The target was a bifunctional nuclease family protein from Halobacteriales, with this sequence: MEHEATVEGVGIGVSEEGPGAPVVILEARERLIPIFISTDQAQSMQLAIKGEPFERPLTHDLFVEMVAEFGAAIDRVRIDDLSDGTFYAKIDMEQYHGGERKQAVFDARPSDGIALALRVDCPLIVTDEVIDEAGRPPEAFEAEDDPAGEEPFGEDDPFGDDPF

The starting design was a 74-residue minibinder: RPYRIFYSADQAMEALLRWLRESASSGADFNMILYASEEEAERFLRELASRLSEEERRRFSELEGKRFEVFILQ

Folding the sequences together gives this model.
């Protein structure tokens, strides 16, 4: 079964040496699915999420322009397989020619598919198989993280945080 | 093994360090997501680096990806 997903966020994994690999986290079927990506892929996704233009088109921007110029559209991106820790994606496309609709499916890296989906605002899909293998629910927020639910000065500084 | 969600870098740090410092006899994995600004994330990473001993760094490296995952999102 297929579920529509959203990009929960783009960020980093944490390693003992400091910042680890960049990650995109999807939410689907009330599960969070981390997918490791490259620094350039994370930058592409963050720019698309913020809607901010870059001084020069990134590769994903060029791709979208070329697709549109040839009378095609990206219908959806599907993350439909996970094997040996590697996620696989498909890009479903269509082209209108002479009043007929032609369809094509391309294999892609999830990072490229997601970056394109964010730009064209098409559905992003994740299958049950992927969610079952890689997805985890979020836990309820701890009361200790929020007990002072007061309005401290700093906007991003919730309740007192000292170790003791 | 749910993700524990944090909006406070200090609380996330204390939870992570507490889990790491308890013996490997803890039966539960530790997975967390910290929502933080870019500036707050940089502070978190610097603090983590300074608060781990050499032994704790070794344990962190051995357990990462197997017993715990820590992500920071914007």
């Amino acid at each position: 079964m297929e579920h529509e997903a959203t990009v929960e966020g783009v960020g980093i994994g944490v390693s003992e040496e400091g910042p680890g690999a960049p990650v995109v986290i999807l939410e689907a079927r009330e599960r969070l699915i981390p997918i490791f990506i490259s620094t350039d892929q994370a930058q592409s996704m963050q720019l698309a999420i913020k809607g901010e233009p870059f001084e020069r088109p990134l590769t994903h921007d060029l791709f979208v322009e070329m697709v549109a110029e040839f009378g095609a559209a990206i219908d959806r991106v599907r993350i439909d397989d996970l094997s040996d820790g590697t996620f696989y994606a498909k890009i479903d496309m269509e082209q209108y020619h002479g009043g007929e609709r032609k369809q094509a499916v391309f294999d892609a890296r999830p990072s490229d598919g997601i970056a394109l989906a964010l730009r064209v605002d098409c559905p992003l899909i994740v299958t049950d198989e992927v969610i079952d293998e890689a997805g985890r629910p979020p836990e309820a927020f701890e009361a200790e993280d929020d007990p002072a639910g007061e309005e401290p000065f700093g906007e991003d500084d919730p309740f007192g945080d000292d170790p003791f | 093994r749910p993700y524990r969600i944090f909006y406070s870098a200090d609380q996330a740090m204390e939870a992570l360090l507490r889990w790491l410092r308890e013996s490997a006899s803890s039966g539960a994995d530790f997975n967390m997501i910290l929502y933080a600004s870019e500036e707050e994330a940089e502070r978190f990473l610097r603090e983590l680096a300074s608060r781990l001993s050499e032994e704790e760094r070794r344990r962190f490296s051995e357990l990462e990806g197997k017993r715990f995952e820590v992500f920071i999102l914007q």

The site centred on the target strand running from E8 to V14. The binder's third strand lay alongside it, with V70 and I72 making backbone hydrogen bonds to target V14 and I12. Binder F71, L73 and I33 covered a hydrophobic patch around target I25. The binder's second and third helices met the target loop from S15 to P19, while its N-terminus followed another target loop, R136 to E139.

All structures and binding changes described here were predicted by computer, and none was measured. Each trial made substitutions in the best design so far, called the parent.

## Trial 1: D10L, L48E, L73M

Following D10L, L48E and L73M, predicted binding was greatly reduced. In the parent, L73 had rested against target G9, V10 and I25, L48 had only grazed target V14 and S15, and D10 had made no consistent contact. The variant could not be placed reliably on the target. A more flexible side chain at 73 or a new charge at 48 may have disturbed packing, but the effects could not be separated.

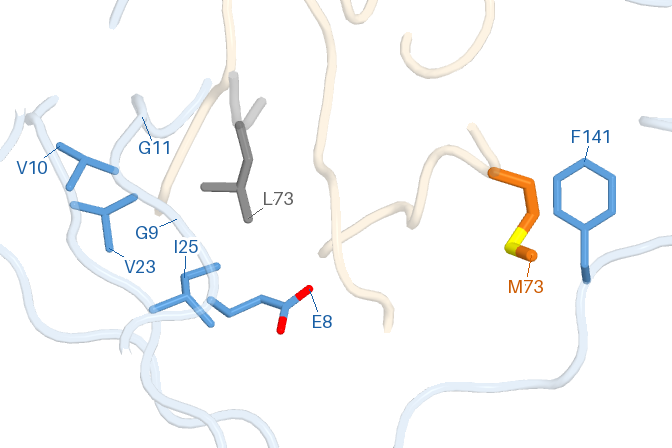
L73M overlaid on the parent's pose near target G9, V10 and I25, with the old side chain gray, the new one orange and target residues blue. Each close-up shows one of several predicted models, with close polar atoms joined by dashes; a bond that most other predictions lack is treated as absent in the text.

## Trial 2: Y3N, N31E, R57N

If tested, the Y3N, N31E and R57N variant was expected to come out far behind the parent. Binder Y3 had lain against target L32, P34 and R136, N31 had brushed target R136, and R57 had hydrogen-bonded to the backbone of target E16. No dependable complex emerged. Asparagine offers neither tyrosine's broad surface nor arginine's reach, so the hold on both target loops may have suffered.

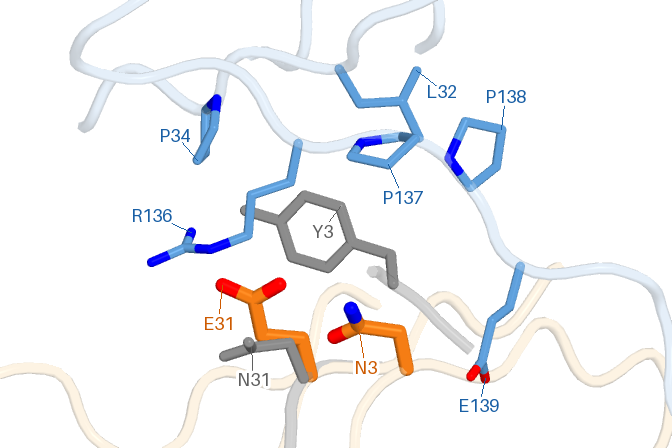
Y3N and N31E overlaid on the parent's pose, with target L32, P34 and R136 to E139.

## Trial 3: S61R

The S61R variant showed better predicted binding. Serine, in the third helix, had scarcely reached target E16, whereas arginine packed against it and formed a salt bridge. A long, positive side chain apparently suited this acidic loop. Binder L45 and I72 also gained packing with target I12. This variant became the parent.

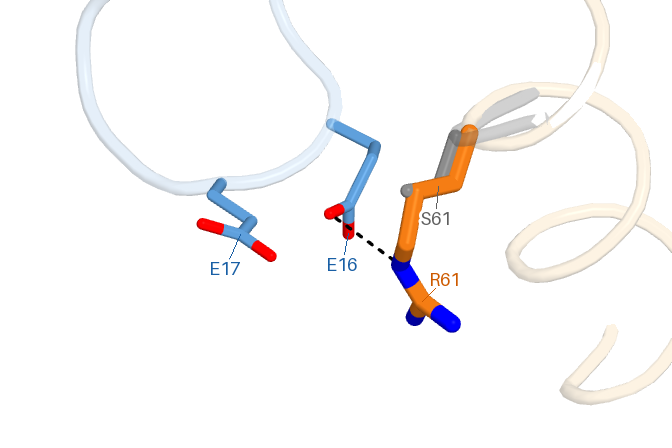
S61R beside target E16 and E17.

## Trial 4: D29E, Q74L

Following D29E and Q74L, modelled binding was enhanced. Binder D29 had lacked a stable partner, but glutamate, one carbon longer, formed a salt bridge with target R136. At the C-terminus, Q74 had lightly touched target V10 and Q46, and L74 now made a backbone hydrogen bond with that valine, extending the strand pairing. Either change could have helped, and packing also rearranged around target I12 to G18. Both were carried forward.

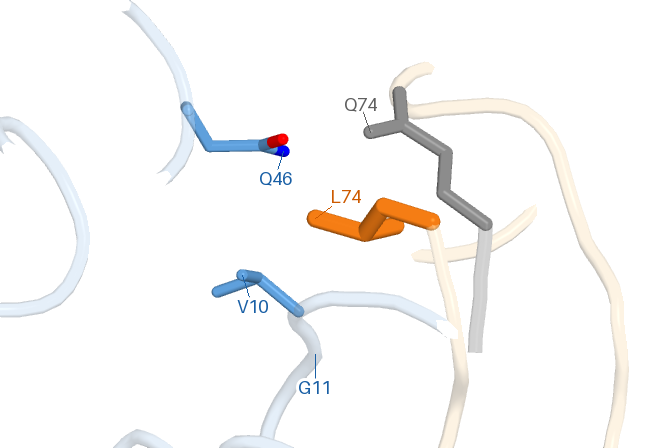
Q74L with target V10, G11 and Q46.

## Trial 5: L45F

L45F was predicted to come out about level with the parent. Leucine in the second helix already contacted target V14, G18 and P19, and the larger ring kept these while reaching target I12. The added contact brought no clear advantage, so the parent was retained.

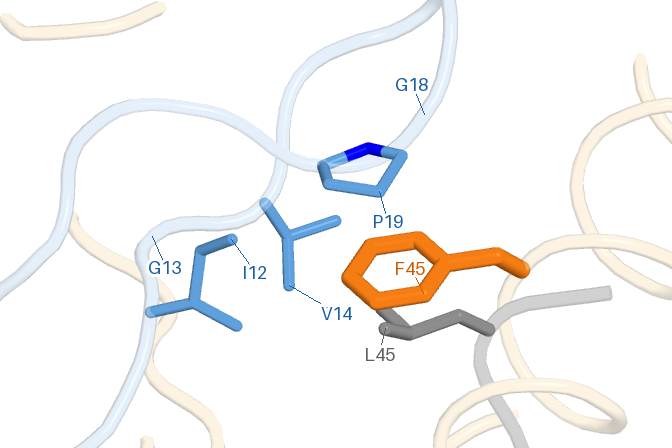
L45F among target I12, V14, G18 and P19.

## Trial 6: F6W, R57N

The F6W and R57N variant showed much poorer computed binding. F6, in the first strand, had packed against target F141, but tryptophan only skimmed target E142. Binder R57 had lain against target E16 and bonded to its backbone, whereas asparagine made no lasting contact. Some second-helix packing disappeared too. R57N had now featured in two large losses, which suggested that arginine mattered, although it was never changed alone.

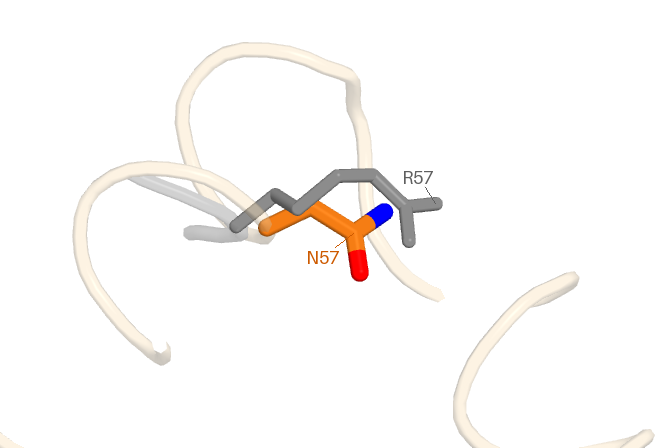
R57N, with the parent overlaid on the variant's pose and no target residue near enough to draw.

## Trial 7: E64L, V70Y

Following E64L and V70Y, predicted binding fell sharply. Leucine at loop position 64 removed a negative charge near target E16 and touched target V14, which might have seemed helpful. However, Y70 lost valine's backbone hydrogen bond to target V14, despite still packing there. The binder shifted, and its I5 lost backbone bonds to target E139 and F141. The bulky tyrosine may have upset the strand pairing.

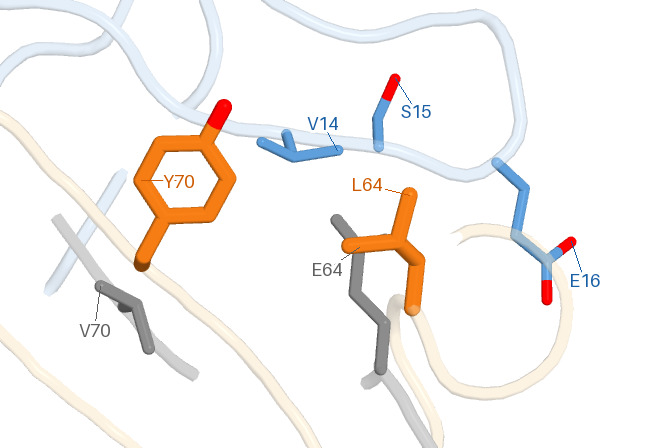
V70Y and E64L beside target V14, S15 and E16.

## Trial 8: R1S, A49Q

In a test, R1S with A49Q was expected to finish ahead of the parent. A49, in the second helix, had hardly reached the target loop. Glutamine spanned the gap, hydrogen-bonding to the backbone of target E16 and resting against target E17. Binder S1 kept the backbone bond to target R136 while removing a positive side chain near it. Both changes were plausible contributors, and both passed into the new parent.

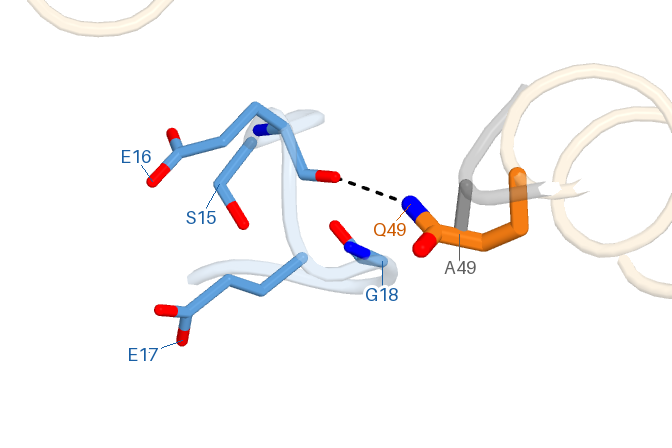
A49Q with the target loop from S15 to G18.

## Trial 9: R51D, V70F

The R51D and V70F variant showed poorer modelled binding. Position 51 in the second helix had no regular target contact before or after, and F70 preserved valine's backbone bond and packing with target V14. Binder Q49 traded its hydrogen bond to target E16 for contact with target G18. That exchange may have mattered, but contacts at the substituted positions did not explain the decline.

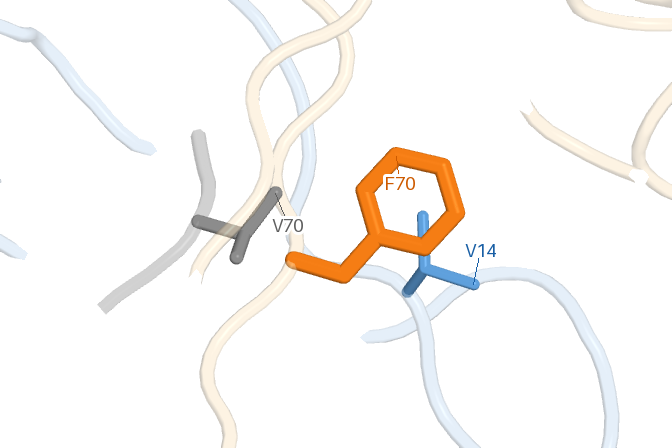
V70F next to target V14.

## Trial 10: Y3M, L45E

Following Y3M and L45E, computed binding was greatly reduced. Methionine kept the backbone bonds to target P137 and E139 but lost tyrosine's contact with target P34. Glutamate at 45 still touched target V14 but gave up target G18 and P19, and its charge probably fitted this nonpolar surface poorly. The binder also moved, losing contacts made by its S1 and I5.

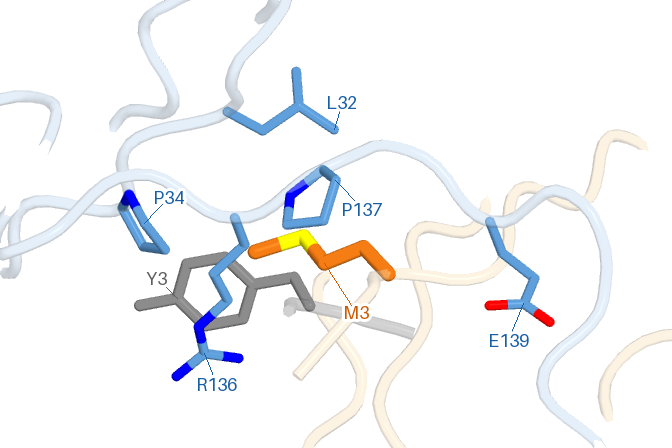
Y3M with target L32, P34, R136, P137 and E139.

## Trial 11: L45Y, E69P

L45Y with E69P was predicted to fall far behind the parent. Tyrosine retained leucine's contacts with target V14, G18 and P19, but proline removed the salt bridge from binder E69 to target R136, and the binder shifted. Proline also lacks a backbone NH and tends to distort strands, making it the likelier cause, though it was not isolated.

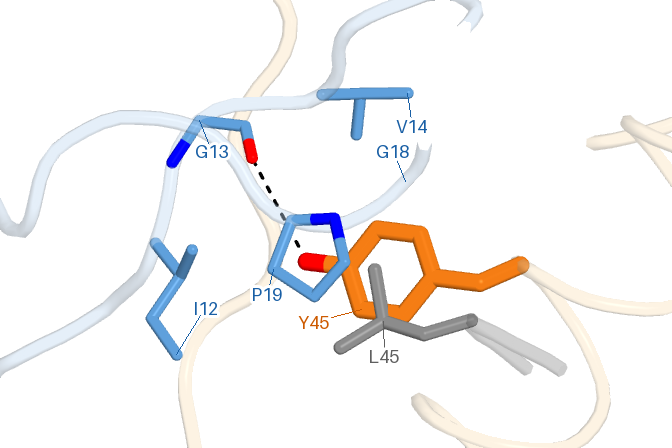
L45Y among target I12, V14, G18 and P19.

## Trial 12: R21I, L48Y, F71E

The R21I, L48Y and F71E variant showed far poorer predicted binding, with no trustworthy placement on the target. Binder R21 had made no persistent contact and L48 only marginal ones. F71, however, had nestled among target G13, V23, I25, P34 and F36. Burying a carboxylate in such a hydrophobic patch is costly, so F71E was the leading suspect.

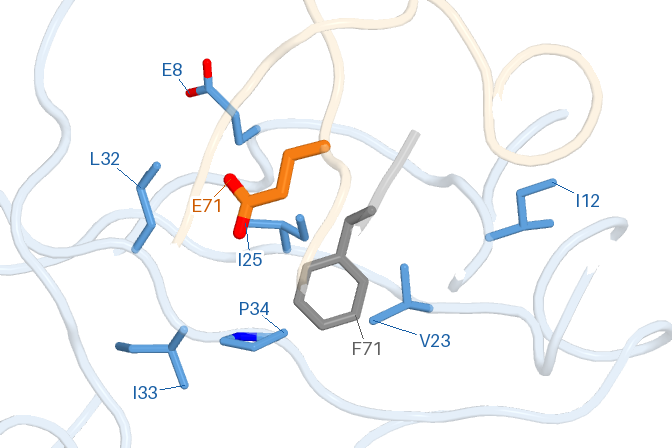
F71E overlaid on the parent's pose near target I12, V23, I25 and P34.

## Trial 13: E64Y, L73W

Following E64Y and L73W, modelled binding dropped steeply. Position 64 exchanged contact with target S15 for packing and a hydrogen bond at target V14. W73 stayed against target E8 and G9 but lost leucine's contacts with target V10 and I25. Nearby, binder I33 and Y35 lost their hold on target I25 and E8, respectively, suggesting that tryptophan was too large for the space.

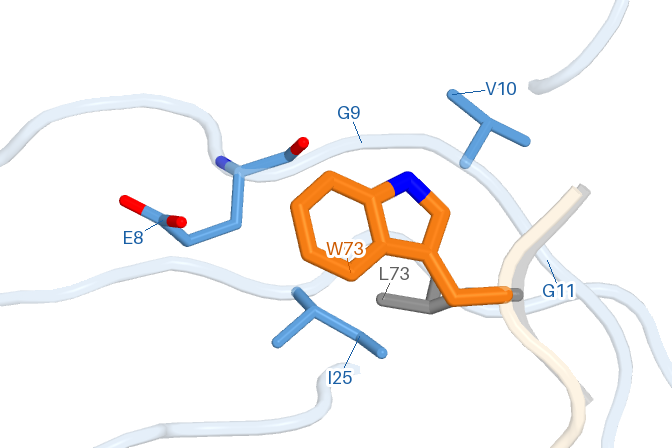
L73W with target E8 to G11 and I25.

## Trial 14: V70K, L74S

If tested, V70K with L74S was expected to trail the parent by a wide margin. Binder V70 and L74 had secured the two ends of the strand pairing, at target V14 and V10, and the variant had no reliable bound arrangement. Those hydrogen bonds belonged to the backbone, but the new polar side chains may have made it harder to hold that backbone in place.

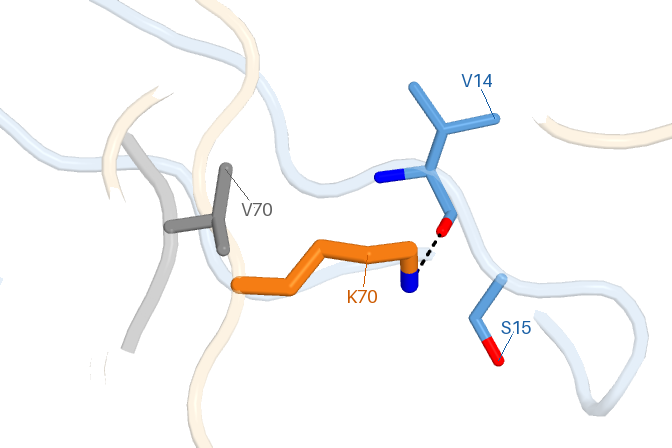
V70K beside target V14 and S15.

## Trial 15: N31Q, L45F

The N31Q and L45F variant showed essentially unchanged computed binding. Glutamine in the second strand lay against target R136 as asparagine had, and F45 again added target I12. Meanwhile, binder E69 lost its salt bridge to target R136. These changes may have been minor or offset each other, and the parent was kept.

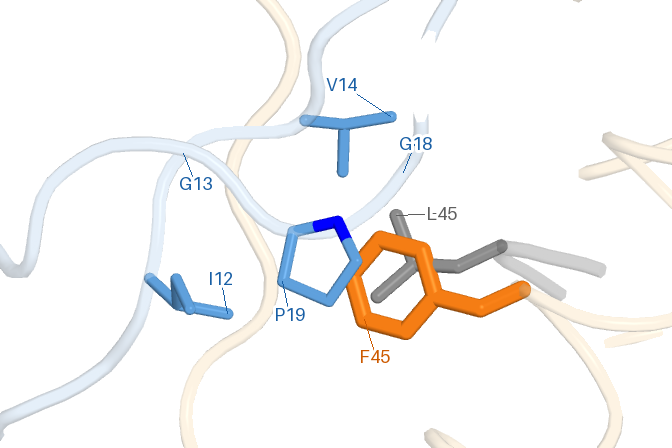
L45F with target I12 to V14, G18 and P19.

## Trial 16: Y35R, L45F, V70G

Following Y35R, L45F and V70G, predicted binding was enhanced. Y35, in the second strand, had packed against and hydrogen-bonded to target E8. Arginine formed a salt bridge with that glutamate and bonded to its backbone. F45 again reached target I12, while G70 kept the backbone bond to target V14 without valine's packing. Binder F68 now touched target V14 and binder E64 engaged target E16, although I5 lost its backbone bonds to target E139 and F141.

Because L45F alone had been neutral, the new charge pair or the room left by glycine seemed a likelier source of the gain, but neither was isolated. All three substitutions were carried forward.

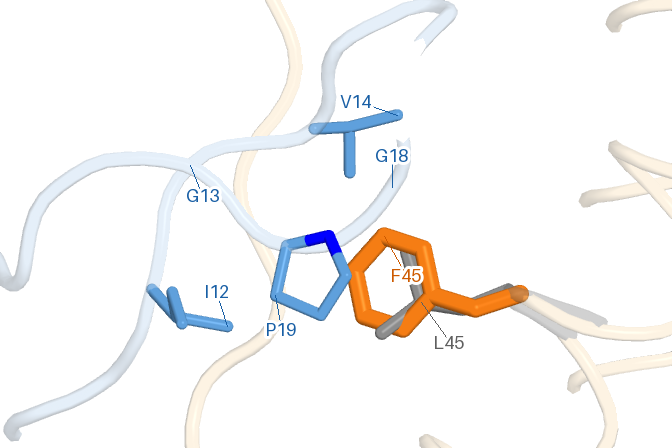
L45F near target I12, G13, V14, G18 and P19.

## Trial 17: I33L

I33L was expected to finish roughly even with the parent. Both side chains reached from the second strand to target I25, suggesting that this contact tolerated a change in branching at the same size. Isoleucine was retained.

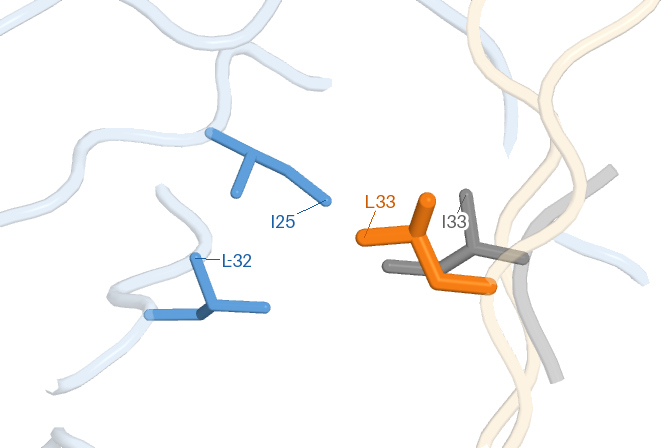
I33L with target I25 and L32.

## Trial 18: Q49K, L74H

The Q49K and L74H variant showed much poorer modelled binding. Binder Q49 had hydrogen-bonded to the backbone of target E16 and E17, and L74 had paired with target V10. Lysine might have seemed a match for the acidic loop, but it cannot accept hydrogen bonds as glutamine does, and histidine made the strand's end more polar. With no dependable complex to inspect, the cause remained uncertain.

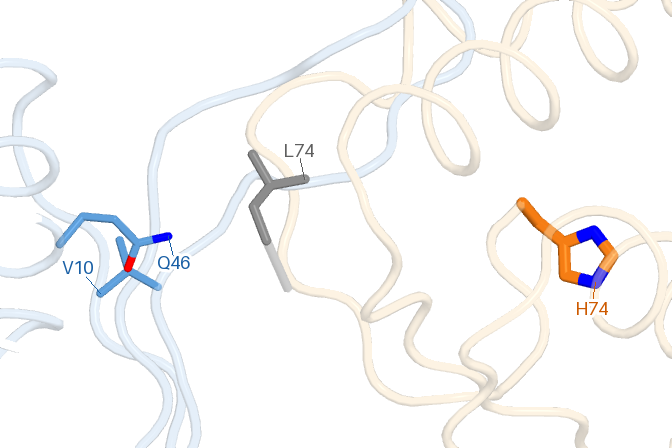
L74H overlaid on the parent's pose near target V10 and Q46.

## The resulting design

The best design came from trial 16 and was predicted to bind far better than the start, with a confidently modelled interface. It carried R1S, D29E, Y35R, L45F, A49Q, S61R, V70G and Q74L.

Its sequence was: SPYRIFYSADQAMEALLRWLRESASSGAEFNMILRASEEEAERFFRELQSRLSEEERRRFRELEGKRFEGFILL

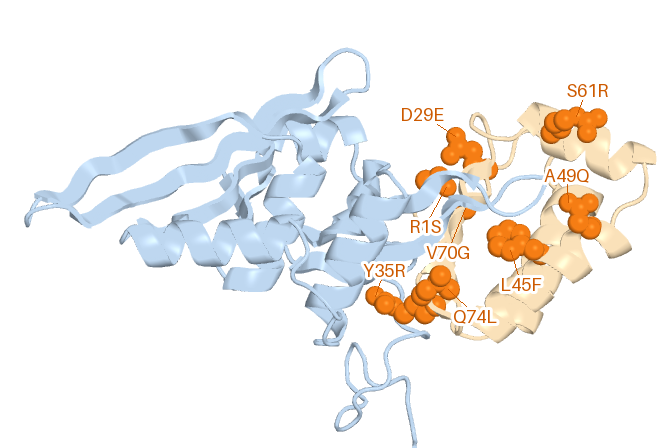
The final complex, with the target pale blue, the binder pale orange and side chains that differ from the start shown as orange spheres.

For this target, the predictions favored a binder strand paired through positions 70, 72 and 74 with target V14, I12 and V10. The hydrophobic patch around target I25 was served by phenylalanine at 71, leucine at 73 and either isoleucine or leucine at 33. Leucine suited position 74, and leucine or phenylalanine suited 45. Around this core, the favored designs used long polar side chains: R35 for target E8, Q49, R57 and R61 for the target's E16 loop, and E29 and E69 for target R136, against which binder Y3 also packed. Of the gains, only that from S61R was shown in isolation.

The predictions argued against charge at binder positions 45 or 71, aromatic residues or lysine at 70, tryptophan at 73, proline at 69, serine or histidine at 74, and giving up Y3 or R57. Each of these warnings came from combined substitutions and is therefore an inference. Overall, the models favored keeping the paired strand and its hydrophobic core uncrowded while reaching the surrounding target charges with complementary side chains.